# Fitting a nanobody to 6-carboxy-5,6,7,8-tetrahydropterin synthase

How can one binder satisfy nonpolar side chains, charged groups and exposed backbone on the same surface? Nonpolar groups favor burial, whereas polar groups need new partners when they lose their water. That is the problem posed by this site on 6-carboxy-5,6,7,8-tetrahydropterin synthase from Hyphomonadaceae. All structures and binding effects described here come from computational prediction, not from laboratory measurement.

Target sequence, possibly one domain of the protein: MTSQTTRPEPASGSTAPSLSGRTFEVSRAGHFEAAHHLAPKDPNHPYGQLHGHSFRVEIAVSGVVKEGEDWVADFAILGDVLANVTGILDHSYLNEIPGLELPTLERICVWIADRVLPDLPRLTRVSVSRPSLSETCTLRLGES

Starting nanobody: EVQLVESGGGLVQAGGSLRLSCVASGITVSTSHLAWYRQPPGNERDWVATIVDELTAYADSVKGRFTVSRDNAKNTLYLQMNSLEPEDTATYYCWDQANDIWGQGTLVTVSS

Co-folded model of the target and the binder:
Amino acid sequence: MTSQTTRPEPASGSTAPSLSGRTFEVSRAGHFEAAHHLAPKDPNHPYGQLHGHSFRVEIAVSGVVKEGEDWVADFAILGDVLANVTGILDHSYLNEIPGLELPTLERICVWIADRVLPDLPRLTRVSVSRPSLSETCTLRLGES
Amino acid sequence: EVQLVESGGGLVQAGGSLRLSCVASGITVSTSHLAWYRQPPGNERDWVATIVDELTAYADSVKGRFTVSRDNAKNTLYLQMNSLEPEDTATYYCWDQANDIWGQGTLVTVSS
């Protein structure tokens, strides 16, 4: 991971209002295309057909700006993490991905959170949407 | 005010086990976003494990050996450390994400 996105550092002796003590949420979004189906216990169930969707994924990090710092998180890191997780999901059959055998939006949110947390320990929110259906599921982690 | 107090550190031989505790006050452990970090001697603080809601996550270096858990009745976060290695030697800290509060740390020393 290289920090190619830089926020300006404050000059020594800055008179800008301190951000210390305030809580911010920063986020980035990505997309993936994937297929899925219901896995009915009855092999004659009519919903055995494969379905494809475009998905939007948003991940968010929240935190208090530390004394002497001017941001909560580096957006480039969020972007890299997001690209890795969406890269796994993109052009896939979700039902064959371990942990997504029943790929409801809720389970996709949890799956993403589990993969992202090691790189973003301050992760607080994952949203997964099917924009063509105007459907969104949001997982909120911990109290905010 | 939020306070976190770690305990359970000590000297242990490689291959051994320890359980660290972090007793919290001013927050409710069952609904908090909590983590363990460690600071090896002369190094920066490294992330070890996170617990939030029903999710747990671990650094690659500790996966399969460490388990984070909590006891809601005692408002306590735990880190069970098995198959300890000398590179696990560090001061271990618990951390509360919402308030950005750290405990005082508990030293773990793993001898070869």

Residues are numbered sequentially along each chain, without an antibody numbering scheme. Each step makes substitutions in the nanobody and is compared with the reference, the best design so far.

## The surface around target L117 and R122

Binder T50, in CDR2, rests against target L117. What does T50F do?

Predicted affinity is far lower, and the starting design remains the reference. The model cannot place the variant reliably, so its contacts are unknown. A ring might seem suited to leucine, but there may be too little room for one here.

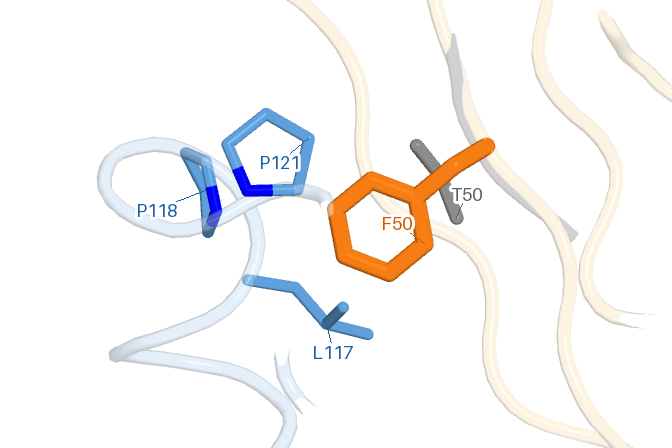
T50F overlaid on the earlier pose near target L117, P118 and P121, with the old side chain gray, the new one orange and target residues blue. Throughout, dashed lines are the polar contacts of just the one model drawn; the discussion ignores those that don't recur across predictions.

Nearby in CDR2, binder V52 touches target L117 and L141. How does V52W compare?

It ranks far worse and is dropped. No dependable binding geometry emerges. Valine's compact, nonpolar shape may fit between the leucines in a way that an indole cannot.

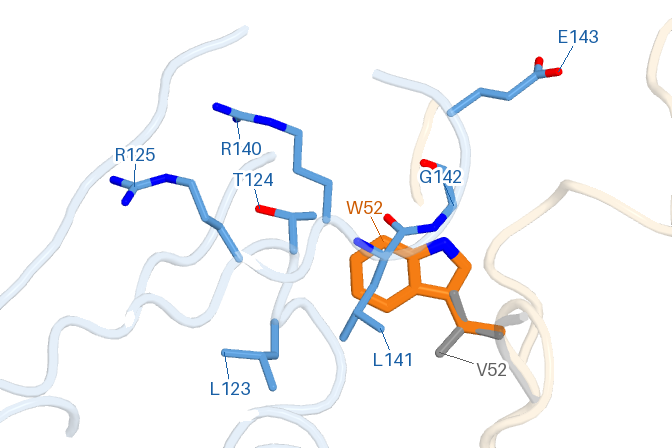
V52W overlaid on the earlier pose near target L123, L141 and G142.

Binder A57 in CDR2 lies against target L117 and P118. Binder Q97 in CDR3 touches target R122 and hydrogen-bonds to the S62 backbone. What follows from A57W with Q97E?

The pair is predicted to be severely damaging and is discarded. Its placement is uncertain. Tryptophan could crowd the helix, and glutamate lacks glutamine's hydrogen-bond donor, but the effects cannot be separated.

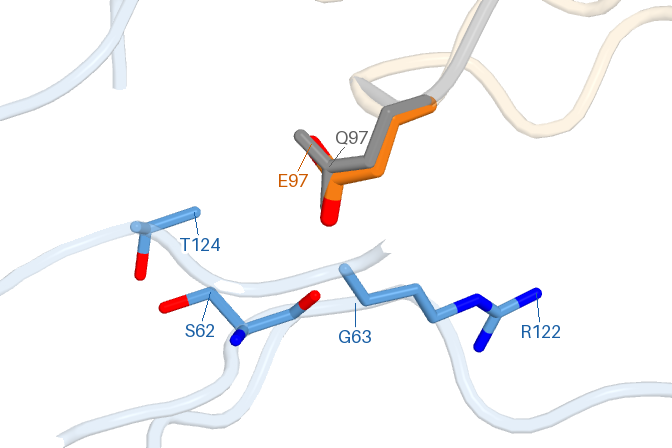
Q97E overlaid on the earlier pose near target S62, G63, R122 and T124.

In CDR1, binder H33 contacts target R122 and L123 and hydrogen-bonds to the backbones of P121 and L123. Does H33E suit this spot?

The variant is expected to be a much weaker binder, so histidine stays. The model finds no convincing arrangement. Despite the nearby arginine, a carboxylate is probably a poor replacement for a ring that can donate hydrogen bonds to backbone carbonyls.

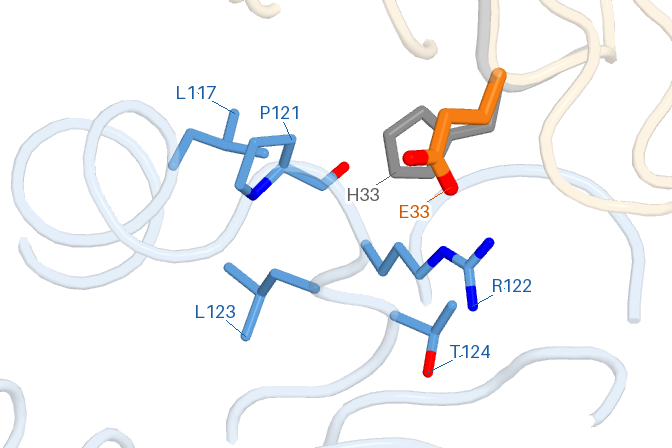
H33E overlaid on the earlier pose near target P121, R122 and L123.

## The target's C-terminal segment

Binder D53 in CDR2 hydrogen-bonds to the backbone of target G142, while binder A98 in CDR3 only grazes target V64. What happens with D53I and A98W together?

The design ranks worse and is set aside. Its pose is unreliable. Isoleucine cannot make a side-chain hydrogen bond, and tryptophan adds considerable bulk. Either could be responsible.

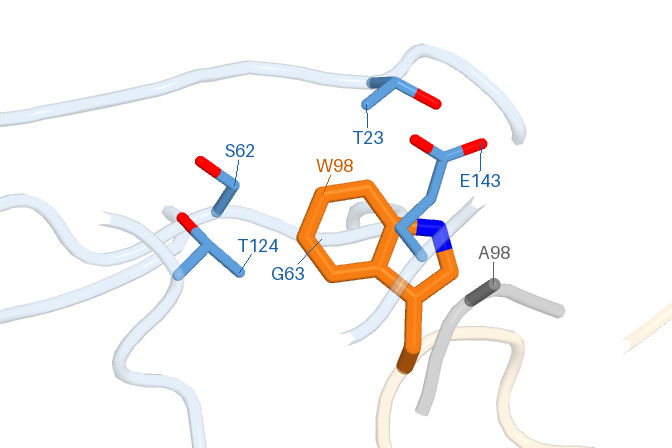
A98W with target T23, S62, G63, T124 and E143.

Binder T31 in CDR1 lies against target E143, and their backbones share a hydrogen bond. What is the effect of T31R?

Predicted affinity is higher, and this design becomes the reference. R31 keeps both interactions and adds a salt bridge to E143. The gain probably comes from adding a complementary charge while preserving the backbone pairing.

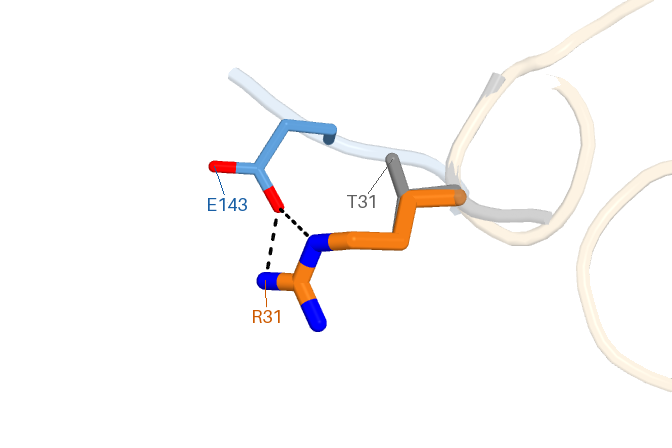
T31R beside target E143.

In this reference, binder V52 contacts target L141. How does V52Q fare?

It is predicted to destabilize the complex greatly and is not kept. The model does not settle on a pose. Glutamine is slimmer than tryptophan, but it is still longer than valine and would bring a polar amide against leucine.

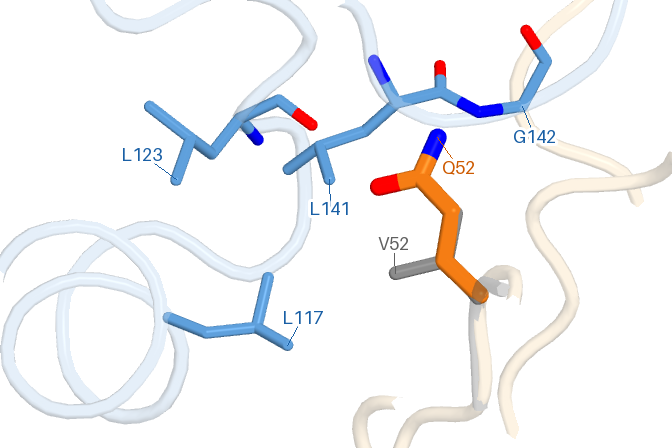
V52Q overlaid on the earlier pose near target L117, L123, L141 and G142.

With binder V52 against target L141 and binder D53 bonded to the G142 backbone, what do V52H and D53V do together?

They rank far worse, leaving the reference unchanged. No trustworthy contacts can be read. Histidine would fit a pattern in which larger side chains suit position 52 poorly, but the loss of aspartate's hydrogen bond could also contribute.

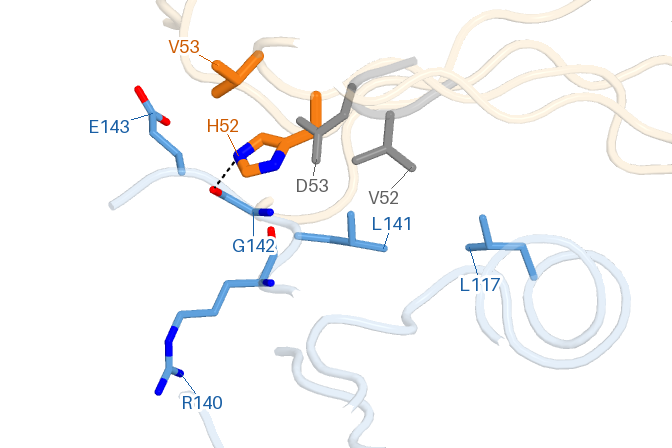
V52H and D53V with target L117, L141, G142 and E143.

## The target helix and the CDR3 edge

Binder L55 in CDR2 touches A113 on the target helix. What does L55Y change?

A weaker binder is expected, so leucine stays for now. Y55 hydrogen-bonds to target D114 and contacts L117 and L141, but the rest of the interface shifts. Binder H33 gains a bond to the L141 backbone, and binder V52 and W95 meet target G142 and P121, respectively. Meanwhile, R31 loses its backbone pairing with E143, and H33 loses its P121 bond and R122 contact. Accommodating tyrosine seems to cost more than the new contacts return.

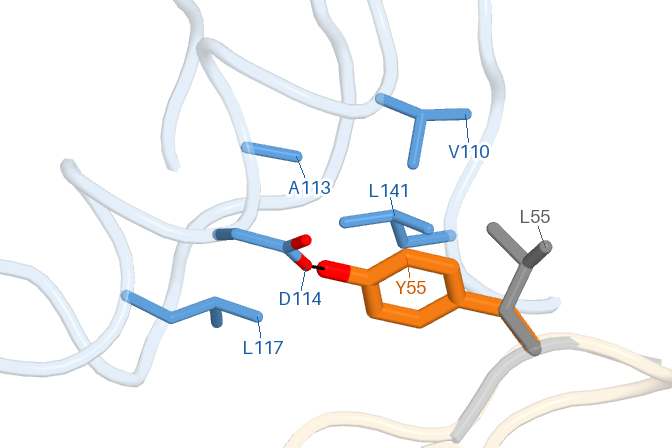
L55Y near target V110, A113, D114, L117 and L141, with the old binder overlaid on the new pose.

Binder D100 in CDR3 forms a salt bridge with target R122 in the starting design, but in the present reference it contacts V64. How does D100Y compare?

It ranks far better and becomes the reference, carrying R31 forward. Y100 lies across target T23, S62, G63 and V64 and hydrogen-bonds to the G63 backbone. Binder L55 also gains contact with target D114. A broad ring with a polar tip probably covers this strand surface better than a short acid that has no salt bridge.

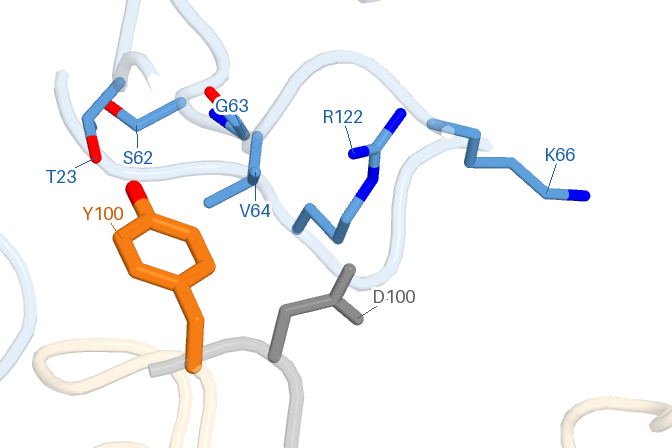
D100Y with target T23, S62, G63, V64, K66 and R122.

Binder A57 still sits against target L117 and P118. What comes of A57R?

Predicted affinity is much lower, and alanine is retained. The variant's position on the target is unresolved. Together with the earlier design containing W57, this suggests little room beside the helix. Burying a charge could add to the cost.

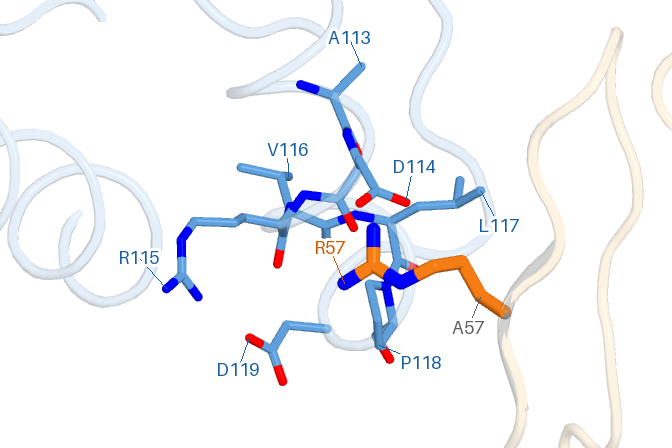
A57R overlaid on the earlier pose near target D114, L117, P118 and D119.

Binder L55 now touches target A113, D114 and L117, and binder A98 touches target S144. What results from L55F with A98Y?

The pair is predicted to be advantageous, and both substitutions enter the reference. F55 keeps leucine's contacts and extends to target V110, L139 and L141. Y98 meets target S62, T124 and G142 through S144, pairs its backbone with that of V64, and hydrogen-bonds to the L141 backbone. Binder Y100 gains target K66, while H33 loses its bond to P121.

Phenylalanine may suit the largely nonpolar patch because it has no hydroxyl to satisfy, unlike Y55. Both new rings make broad contact, however, and neither can take the credit alone.

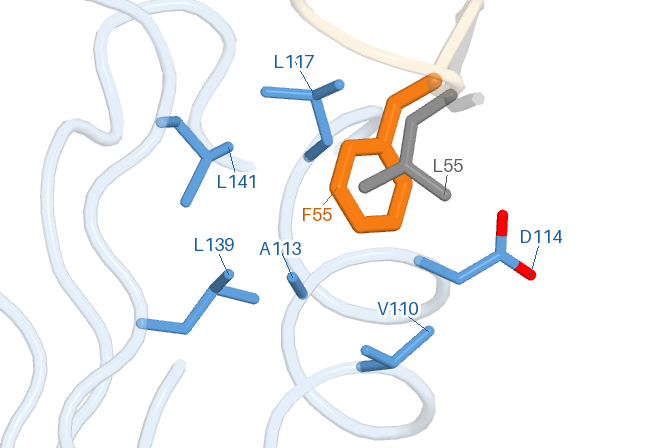
L55F with target V110, A113, D114, L117, L139 and L141.

## Between the target's strands and tail

Binder Y98 spans target S62, V64, T124 and L141 through S144. With acidic E143 so close, how does Y98R perform?

It is predicted to destabilize the complex, so tyrosine stays. R98 only brushes E143 and S144, and the hydrogen bonds at this position disappear, although binder H33 regains its bond to P121. Tyrosine's shape and hydrogen bonding appear more useful here than a positive charge.

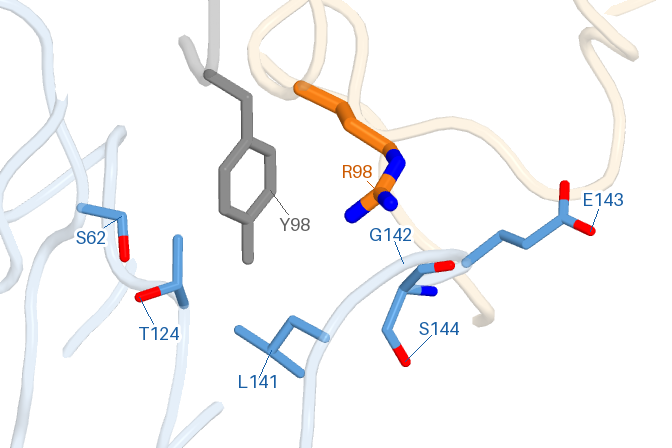
Y98R with target S62, T124, L141, G142, E143 and S144.

Binder R31 holds target E143 through side-chain contact, backbone pairing and a salt bridge. Binder N99 in CDR3 scarcely meets target V64. What do R31N and N99G do together?

The variant is expected to be a far weaker binder and is not adopted. It cannot be positioned with confidence. Asparagine cannot form the salt bridge, and glycine may loosen CDR3, but their shares of the loss are unknown.

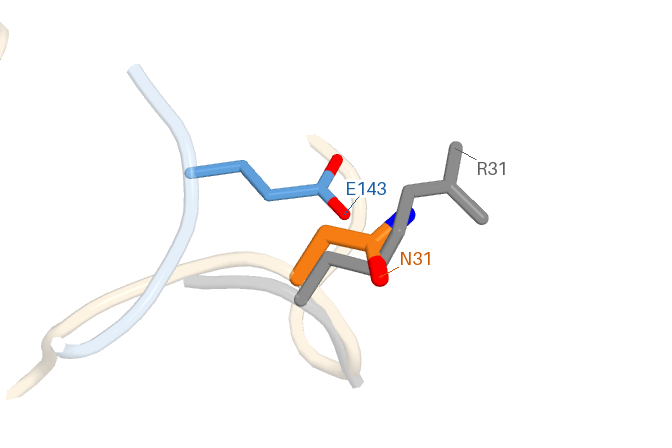
R31N overlaid on the earlier pose beside target E143.

Binder Q97 touches target R122 and hydrogen-bonds to the S62 backbone. What does the shorter amide of Q97N do?

It is predicted to be tolerated, ranking about the same, and the reference keeps glutamine. N97 still touches R122 and trades the S62 bond for bonds to the arginine's backbone and side chain. The new partners plausibly compensate for the lost one.

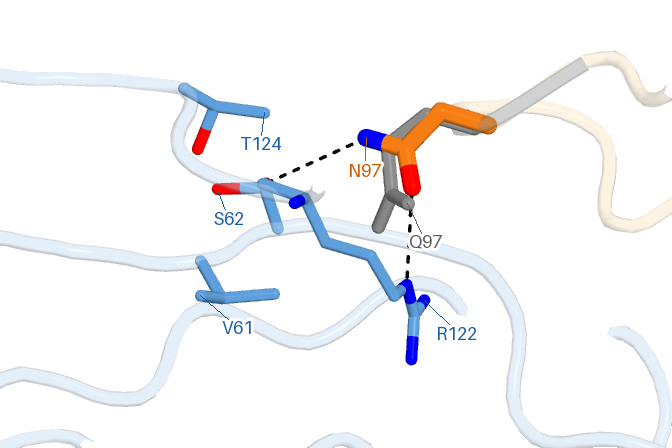
Q97N with target V61, S62, R122 and T124.

## What this target wants

The best design overall combines T31R, L55F, A98Y and D100Y. It ranks far better than the start, and its interface is predicted with confidence.

Final nanobody: EVQLVESGGGLVQAGGSLRLSCVASGITVSRSHLAWYRQPPGNERDWVATIVDEFTAYADSVKGRFTVSRDNAKNTLYLQMNSLEPEDTATYYCWDQYNYIWGQGTLVTVSS

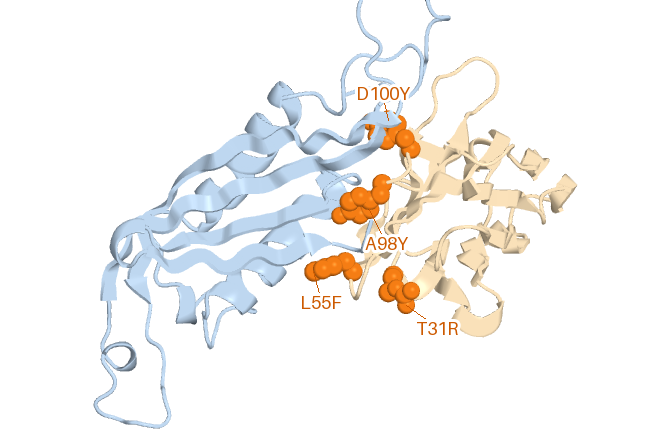
The final complex, with the target pale blue, the binder pale orange and side chains that differ from the start as orange spheres.

Around target L117, P118 and L141, the predictions favor compact side chains at binder T50, V52 and A57, alongside framework W47 against target P118 and P121. Position 55 accommodates a larger nonpolar group, with phenylalanine reaching from the helix to the strand.

At the target's tail, they favor a positive charge at binder 31 that pairs with E143 and preserves the backbone hydrogen bond. Binder H33 and D53 bond to the backbones of target L123 and G142, though D53 is never tested alone. Either amide serves at binder 97.

In CDR3, they favor tyrosines that combine broad contact with hydrogen bonding. Y98 links the target's strands and tail. Y100, the largest single gain, ends up against target G63, V64 and K66, hydrogen-bonding to K66 and the V72 backbone.

The predictions argue against extra bulk at binder 50, 52 and 57, a polar replacement for V52, and tyrosine at 55. They also caution against choosing a charge merely because its opposite lies nearby, as with E33 and R98.